Engineer: The target is phosphotriesterase-related protein: MIDFEKKVIEATTLVQSELGCPVSFHPGRNPESPFEIIRIFQEAGGDVSKVAMSHLDRTIFDEGQLTEFAELGCYCEFDLFGIECSYYQLNEAIDMPSDAQRIQSIWQLVDGNFEDRILLSHDIHTKHRLTKFGGHGYTYIFDNVVPKMSNRGLSSSIVKKFLVDNPKAWLTFK

The starting minibinder is: SRTDVYLFDSDANRLDATTNEELDASSYIDTLKLSPSENAKMIVVEFYEDDNGDDAARAILVIDTGDGIYLLIVARYSNS

This is the structural model for those sequences.
């Protein structure tokens, strides 16, 4: 993390602390960047429980590292379902995971009791720009991802947390 | 390093800025879901490389003034 990026995070933290508002970080491709972002944010006095870390399915691939990240207490967003093509991955050392691998990572977090911190947010459903997948991003989640989650033992109440309850909790502030 | 500040309305119309540089806010409106049904205030921070390969960051703040929803964008660029 270079010095000006640290200053941006610190300034964001000041505003978040004053407003009590949610904040979303869109990290680069380095798997260490989400950890460093949270460290700087928390050290500057930010409320980690109001943070959503986007793009984790293309950023943190190691199961142990993903669990360590979730232990920091922010929301973990999986937002690239249906995208397995390596040209999207900008880090040539790492392939994009399959949807099955993404669900396995989510199952690991659920097994660790992080289910209240997982997002498959509305932003994925409504902002899916990849028209080559049929232009129905939320349809893809309901038609393909939800059945695969059910087949792997993720109950409908847990899936509702990812899609409804957790986004509501994250976006609500006082 | 340089810092540019921009203010937009929810239709991506530029209302004011500290620079004459143009910034297309329409993609941020689409990304941030500034519809009435998603009336939450939030901060989005993006880390990226600019066209010259230099590190850059953007902070996007959704502001609800009671009269409307506005987008404040602060862009900062590293000196290479």
């Amino acid at each position: 993390m270079i010095d000006f990026e640290k200053k941006v995070i610190e300034a964001t933290t000041l505003v978040q602390s004053e407003l009590g508002c949610p904040v979303s970080f869109h990290p680069g491709r380095n798997p260490e960047s989400p950890f460093e972002i949270i460290r700087i944010f928390q050290e500057a006095g930010g409320d980690v429980s109001k943070v959503a870390m986007s793009h984790l399915d293309r950023t943190i691939f190691d199961e142990g590292q993903l669990t360590e990240f979730a232990e920091l207490g922010c929301y973990c967003e999986f937002d690239l379902f249906g995208i397995e093509c390596s040209y999207y991955q900008l880090n040539e050392a790492i392939d994009m995971p399959s949807d099955a691998q993404r669900i396995q990572s989510i199952w690991q977090l659920v097994d660790g009791n992080f289910e209240d911190r997982i997002l498959l947010s509305h932003d994925i459903h409504t902002k899916h720009r990849l028209t080559k997948f049929g232009g129905h991003g939320y349809t893809y989640i309901f038609d393909n991802v939800v059945p695969k989650m059910s087949n792997r033992g993720l109950s409908s109440s847990i899936v509702k947390k990812f899609l409804v309850d957790n986004p509501k909790a994250w976006l609500t502030f006082k | 390093s340089r810092t540019d500040v921009y203010l937009f309305d929810s239709d991506a119309n530029r209302l004011d800025a500290t620079t004459n540089e143009e910034l297309d806010a329409s993609s941020y409106i689409d990304t941030l879901k500034l519809s009435p049904s998603e009336n939450a205030k939030m901060i989005v921070v993006e880390f990226y490389e600019d066209d010259n390969g230099d590190d850059a960051a953007r902070a996007i703040l959704v502001i609800d003034t009671g009269d409307g929803i506005y987008l404040l964008i602060v862009a900062r660029y590293s000196n290479s």

Analyst: Every structure and binding outcome here is computed, not measured.

Engineer: Binder Lys41 touches target Phe173, and binder Ala57 touches target Phe4 and Val8. If we swap lysine 41 to methionine and alanine 57 to glutamate, should we expect improvement?

Analyst: Yes, a large one is predicted, making this variant the reference, the design to build on. The binder shifts, and its Met41 meets target Leu19, Cys21 and Phe173, a greasy patch that plausibly prefers an uncharged chain. Binder Glu57 sits near the like-charged target Glu5. Neither swap's effect is isolated.

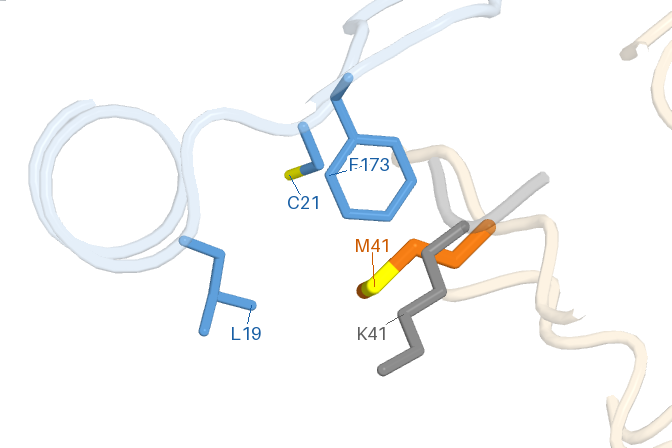
Lysine 41 to methionine beside target Leu19, Cys21 and Phe173, with the old side chain gray, the new orange and target residues blue. Here and below, any dashes link polar atoms that lie close in one sampled model; the text counts only contacts that most of the models share.

Engineer: Binder Phe47 rests against target Glu5, Ile9 and Ile37 and pairs backbones with target His26. Does phenylalanine 47 to valine lose affinity?

Analyst: Yes, predicted affinity falls sharply. No reliable pose emerges; valine is probably too short to cover the ring's patch.

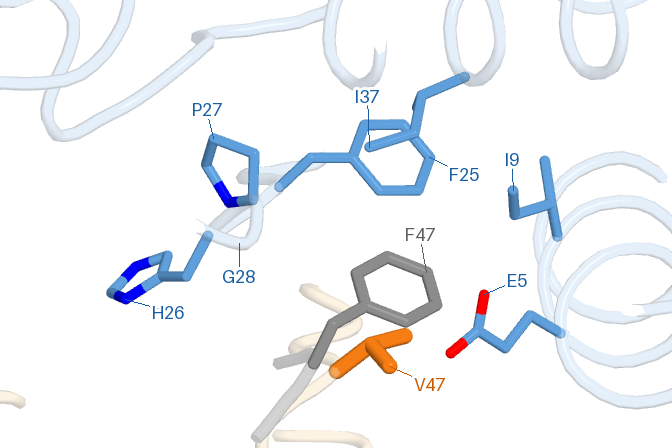
Phenylalanine 47 to valine, overlaid on the earlier pose, near target Glu5, Ile9 and Ile37.

Engineer: Binder Leu34 touches target Pro167, and binder Ser35 hydrogen-bonds to target Leu171's backbone. Does leucine 34 to valine with serine 35 to tryptophan at least match the reference?

Analyst: No, it is predicted to fall short. The binder shifts and neither position keeps a stable contact. Losing serine's bond may matter, though either swap could be responsible.

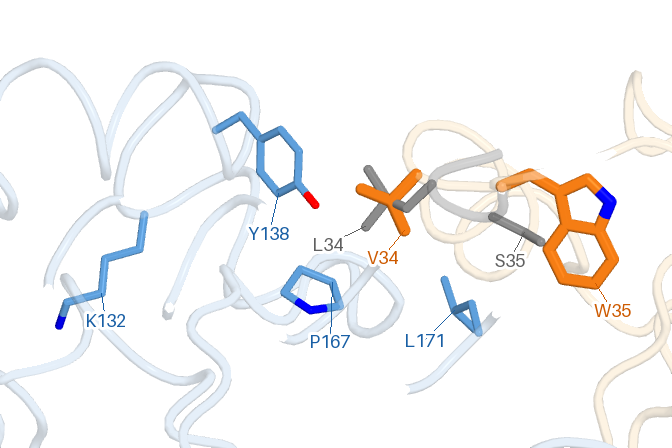
Leucine 34 to valine and serine 35 to tryptophan, with target Pro167 and Leu171.

Engineer: Binder loop residue Ser37 grazes target Leu171, Thr172 and Phe173. After serine 37 to aspartate, is binding more or less avid?

Analyst: More avid in the prediction, so this becomes the reference. Aspartate lies against target Phe173 and hydrogen-bonds to its backbone, probably anchoring the loop.

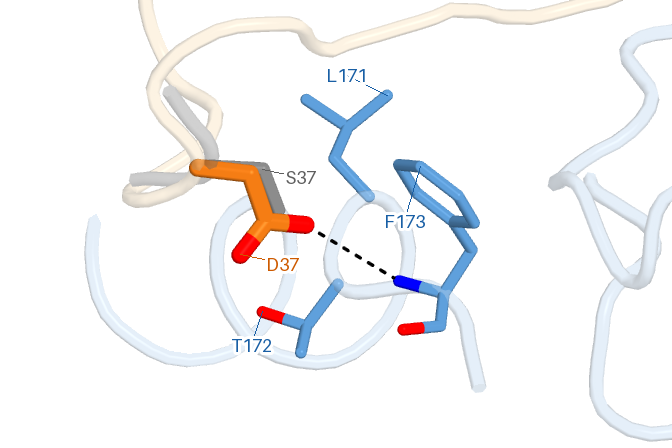
Serine 37 to aspartate, with target Leu171, Thr172 and Phe173.

Engineer: Binder loop residue Ala40 has no lasting target contact. Is alanine 40 to phenylalanine better, worse or the same?

Analyst: Much worse, as modelled, with no dependable pose. The loop may lack room for a ring.

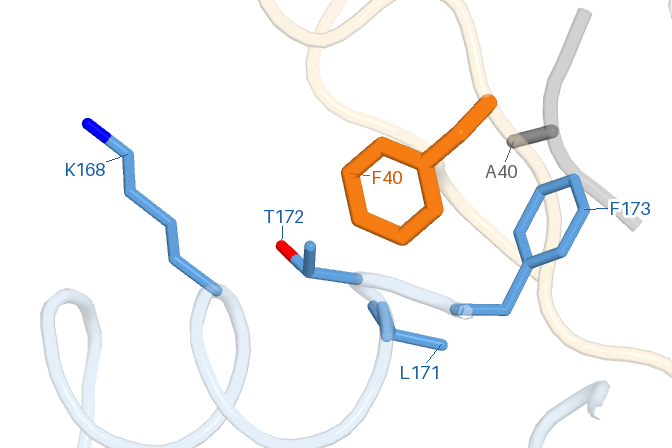
Alanine 40 to phenylalanine, overlaid on the earlier pose, near target Leu171, Thr172 and Phe173.

Engineer: Binder Met41, in the third strand, now touches target Cys21 and Phe173. Would methionine 41 to proline be worth keeping?

Analyst: No, predicted binding declines steeply. Proline reaches target Leu19, Cys21 and Phe173, but the binder shifts and its helix loses contacts with target Pro167 and Trp170. Proline's constrained backbone may distort the strand.

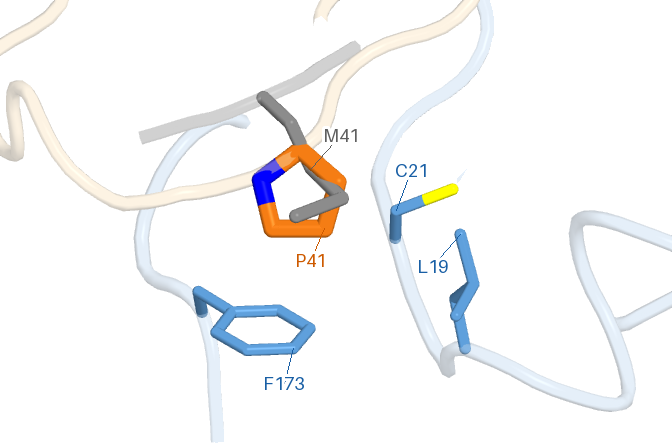
Methionine 41 to proline, with target Leu19, Cys21 and Phe173.

Engineer: In the binder, Asp11 has no stable partner, Ser27 grazes target His125, and Leu34 touches target Pro167. Should we expect improvement from aspartate 11 to threonine, serine 27 to aspartate and leucine 34 to isoleucine?

Analyst: No, expect a large decline. The variant cannot be placed reliably, so contacts offer no explanation.

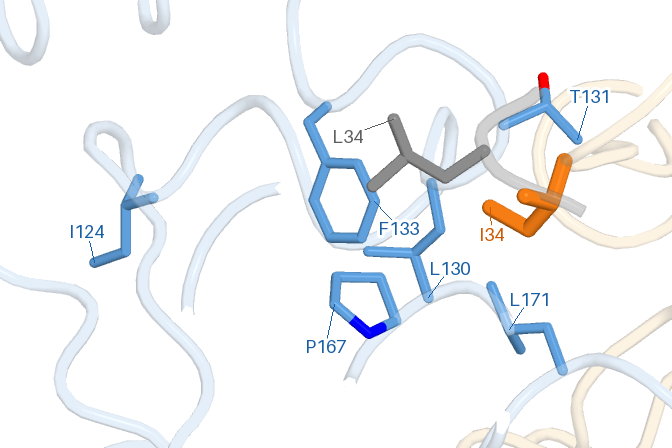
Leucine 34 to isoleucine, with target Ile124, Pro167 and Leu171.

Engineer: Binder Asp37 bonds to target Phe173's backbone. Does aspartate 37 to leucine lose affinity?

Analyst: Yes, a heavy loss is predicted. The binder moves, and leucine touches target Leu171 instead. Its side chain cannot hydrogen-bond, and its greasy bulk may displace the loop.

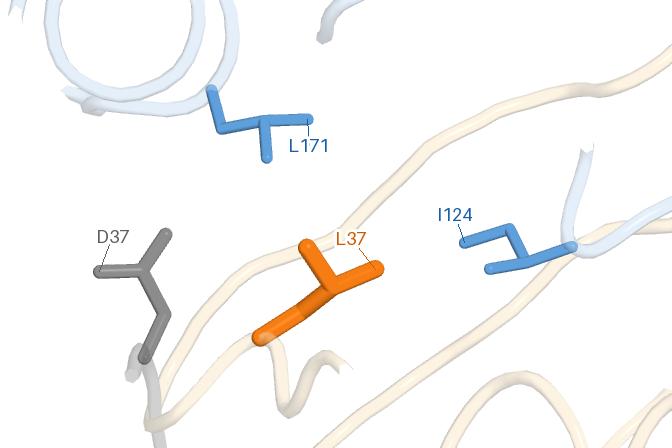
Aspartate 37 to leucine, with the old binder overlaid on the new pose, near target Ile124 and Leu171.

Engineer: Binder Asp24 has no stable partner, binder Leu34 touches target Pro167, and binder Glu57 meets target Phe4, Glu5 and Val8. Do aspartate 24 to tyrosine, leucine 34 to glutamine and glutamate 57 to alanine together clear the reference's bar?

Analyst: Yes, the variant far surpasses it in predicted binding and becomes the reference. Tyrosine only brushes target Ile124, glutamine skims the target around Pro167, and the restored alanine touches target Val8. Binder Pro36 and Asp37 gain contact with target Thr172. Removing a negative charge beside target Glu5 may help, but no single swap can be credited.

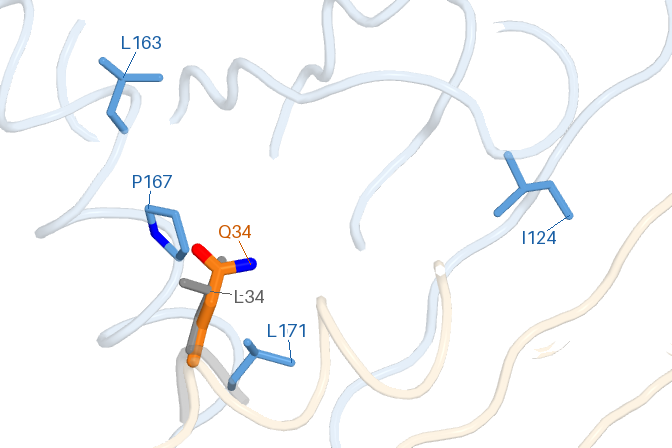
Leucine 34 to glutamine, with target Ile124, Leu163, Pro167 and Leu171.

Engineer: Binder Ser35 bonds to target Leu171's backbone. After serine 35 to methionine, is binding more or less avid?

Analyst: Far less avid, as computed. Methionine reaches target Pro22, Leu171 and Phe173, but serine's bond disappears, and binder Asp37 lets go of target Thr172 and Lys174. Extra greasy contact apparently cannot replace the loop's hydrogen bonds.

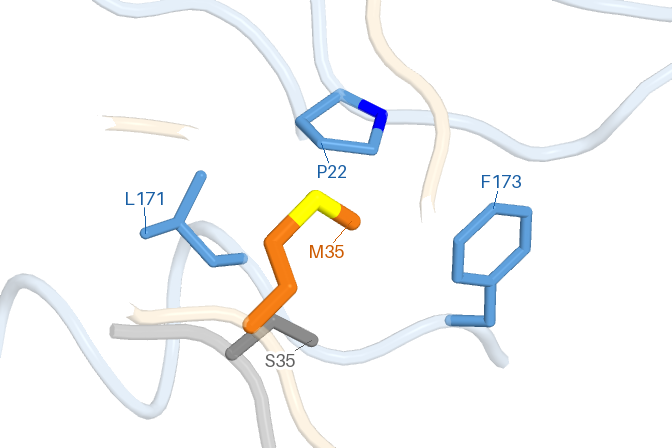
Serine 35 to methionine, with target Pro22, Leu171 and Phe173.

Engineer: Binder Met41 touches target Leu19, Cys21 and Phe173, while binder Asn79 touches target Ile2 and Phe4. Is methionine 41 to proline with asparagine 79 to aspartate better, worse or the same?

Analyst: Much worse, by prediction. Proline keeps those neighbours, but aspartate holds no stable contact, and binder Ser35 loses its bond. Given its earlier result, proline is a likely contributor.

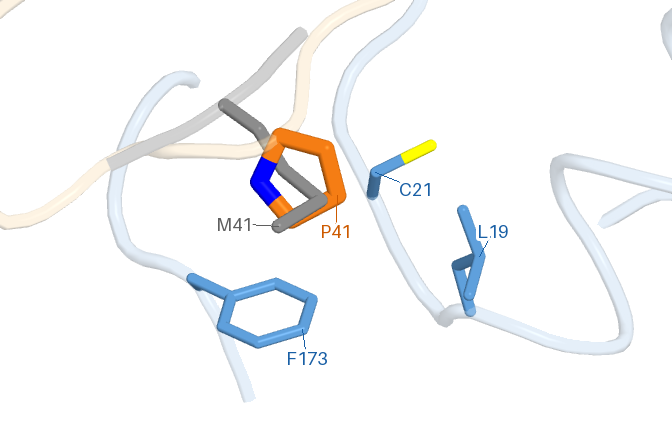
Methionine 41 to proline, beside target Leu19, Cys21 and Phe173.

Engineer: With binder Met41 on that same patch, would methionine 41 to proline alone be worth keeping in this reference?

Analyst: No, modelled binding drops sharply even without the second swap. The patch stays in contact, yet the pose shifts, binder Thr31 leaves target Trp170 and Leu171, and binder Ser35 loses its bond. That points to backbone shape.

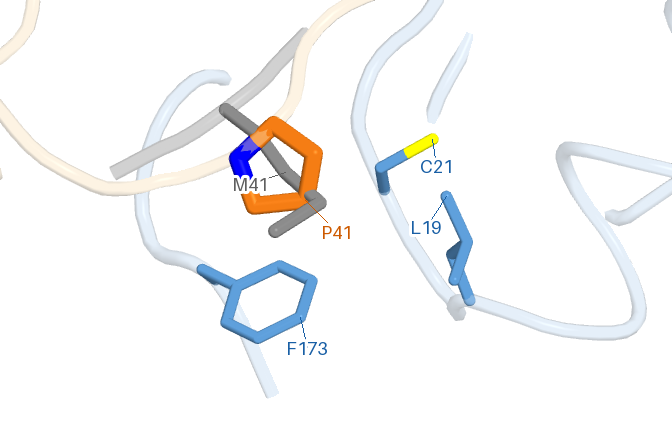
Methionine 41 to proline, near target Leu19, Cys21 and Phe173.

Engineer: Binder Ala40 now grazes target Lys174. Should we expect alanine 40 to leucine to improve binding?

Analyst: No, expect a steep decline. Leucine only brushes target Phe173, while the binder loop loses its bond to target Leu171 and contacts with target Thr172. As with phenylalanine, bulk here seems disruptive.

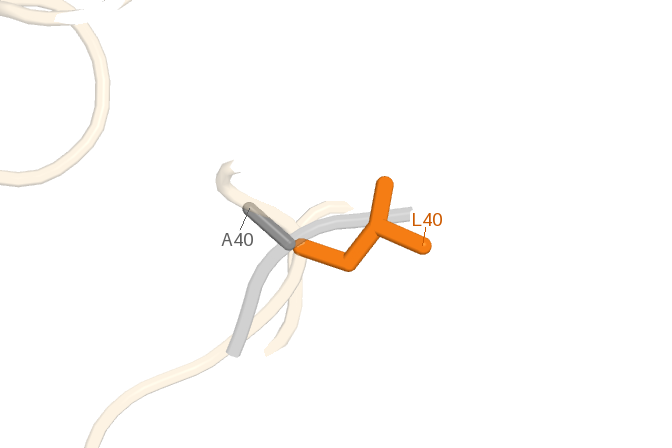
Alanine 40 to leucine, with no target residue near enough to draw.

Engineer: Binder Tyr24 brushes target Ile124, binder Asn39's backbone bonds to target Lys174, and binder Asn79 touches target Ile2 and Phe4. Is affinity lost with tyrosine 24 to aspartate, asparagine 39 to glycine and asparagine 79 to aspartate?

Analyst: Yes, the predicted loss is large. Binder Asp24 meets target His125, binder Asp79 keeps only target Phe4, and glycine has no lasting contact. Binder Asp37 also releases target Thr172 and Lys174. Glycine might loosen the loop, but its effect is not isolated.

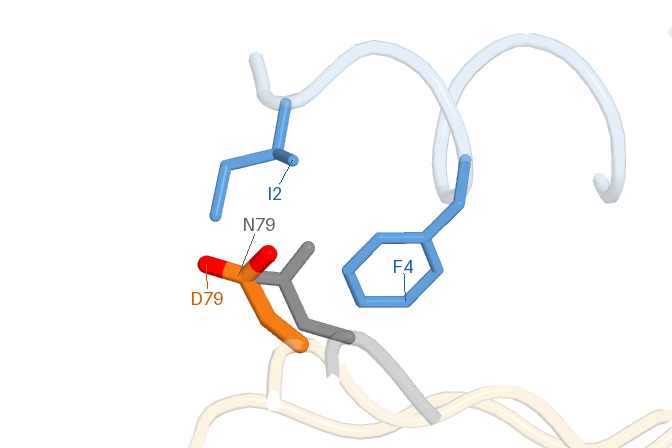
Asparagine 79 to aspartate, with target Ile2 and Phe4.

Engineer: Binder Val44 touches target His26, with binder Tyr24 and Met41 placed as before. Do tyrosine 24 to aspartate, methionine 41 to proline and valine 44 to threonine together at least match the reference?

Analyst: No, predicted binding falls far short. Aspartate has no stable partner, proline retains target Cys21 and Phe173, and threonine retains target His26. The binder shifts and sheds helix contacts. Proline alone could account for this, leaving the other swaps unjudged.

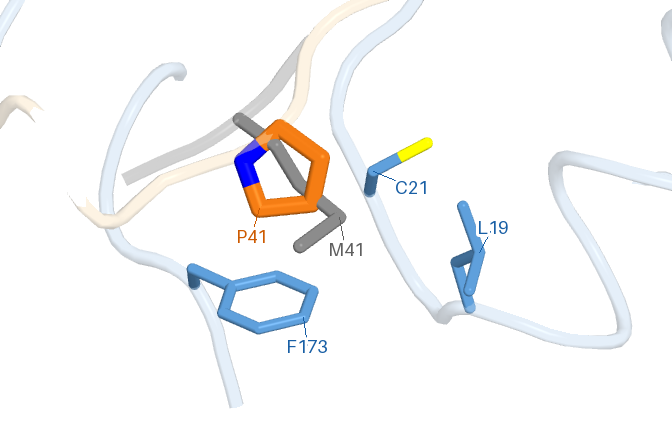
Methionine 41 to proline, alongside target Leu19, Cys21 and Phe173.

Engineer: Binder Ile43 nestles among target Thr12, Val15, Gln16, Cys21 and Val23, pairing backbones with target Pro22 and Ser24. After isoleucine 43 to tryptophan, is binding more or less avid?

Analyst: Far less avid, the prediction suggests. Backbone pairing survives, but contacts with target Gln16 and Cys21 go, as does binder Ser35's bond. Tryptophan is probably too large to sit where isoleucine does.

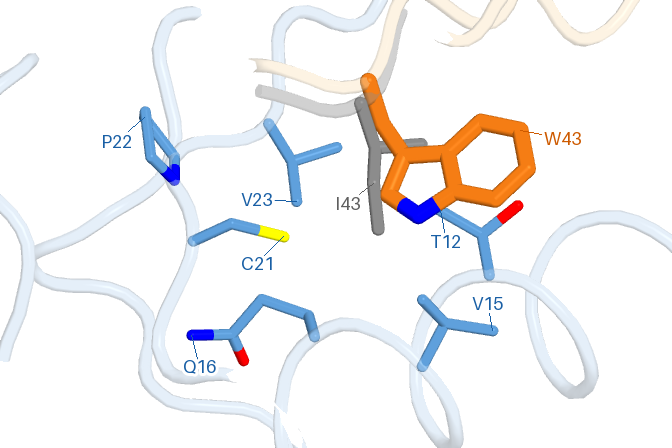
Isoleucine 43 to tryptophan, with target Thr12, Val15, Gln16, Cys21 and Val23.

Engineer: Binder Gln34 skims target Leu163, Pro167, Lys168 and Leu171, and binder Ser35 bonds to that last residue. Is glutamine 34 to tyrosine with serine 35 to tryptophan better, worse or the same?

Analyst: Much worse, as computed, with no trustworthy pose. Two large rings may crowd the junction of helix and loop, and serine's hydroxyl is gone.

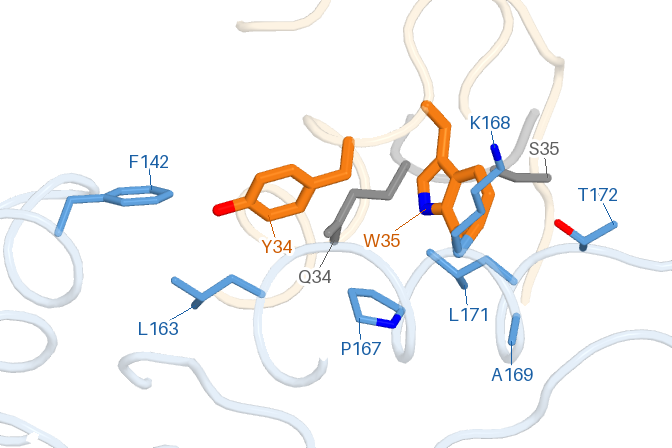
Glutamine 34 to tyrosine and serine 35 to tryptophan, with target Leu163, Pro167, Lys168 and Leu171.

Engineer: Which design is best overall?

Analyst: The one carrying aspartate 24 to tyrosine, leucine 34 to glutamine, serine 37 to aspartate and lysine 41 to methionine. Its interface is confidently modelled, and its predicted binding is far better than the starting design's.

Its sequence is: SRTDVYLFDSDANRLDATTNEELYASSYIDTLKQSPDENAMMIVVEFYEDDNGDDAARAILVIDTGDGIYLLIVARYSNS

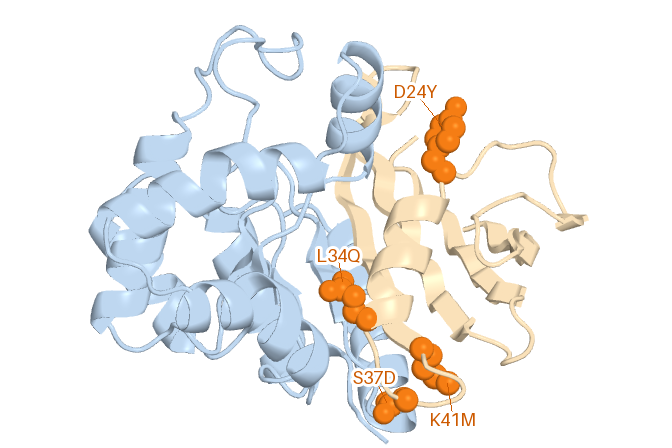
The final complex, with the target pale blue, the binder pale orange and side chains that differ from the start as orange spheres.

Engineer: What does this target want from a binder?

Analyst: The predictions favor a binder strand that pairs backbones with target Pro22, Ser24 and His26 and presents well-fitted hydrophobic side chains. That means flexible methionine at 41 against target Leu19, Cys21 and Phe173, compact isoleucine at 43, and an aromatic ring at 47 against target Ile9 and Ile37. Binder Val45 also lines this interface, though no variant tests it.

They also favor a binder loop that hydrogen-bonds to the backbone of the target's tail, Leu171 to Lys174, through short polar side chains: serine at 35 and aspartate at 37. Alanine at binder position 57 avoids a like charge beside target Glu5, though that evidence comes from combined swaps.

In the binder, they disfavor proline at 41, bulky replacements at 35, 37, 40 and 43, and shrinking 47 to valine. A swap can keep or add local contacts and still weaken predicted binding, so the neighbouring loop and helix always need checking too.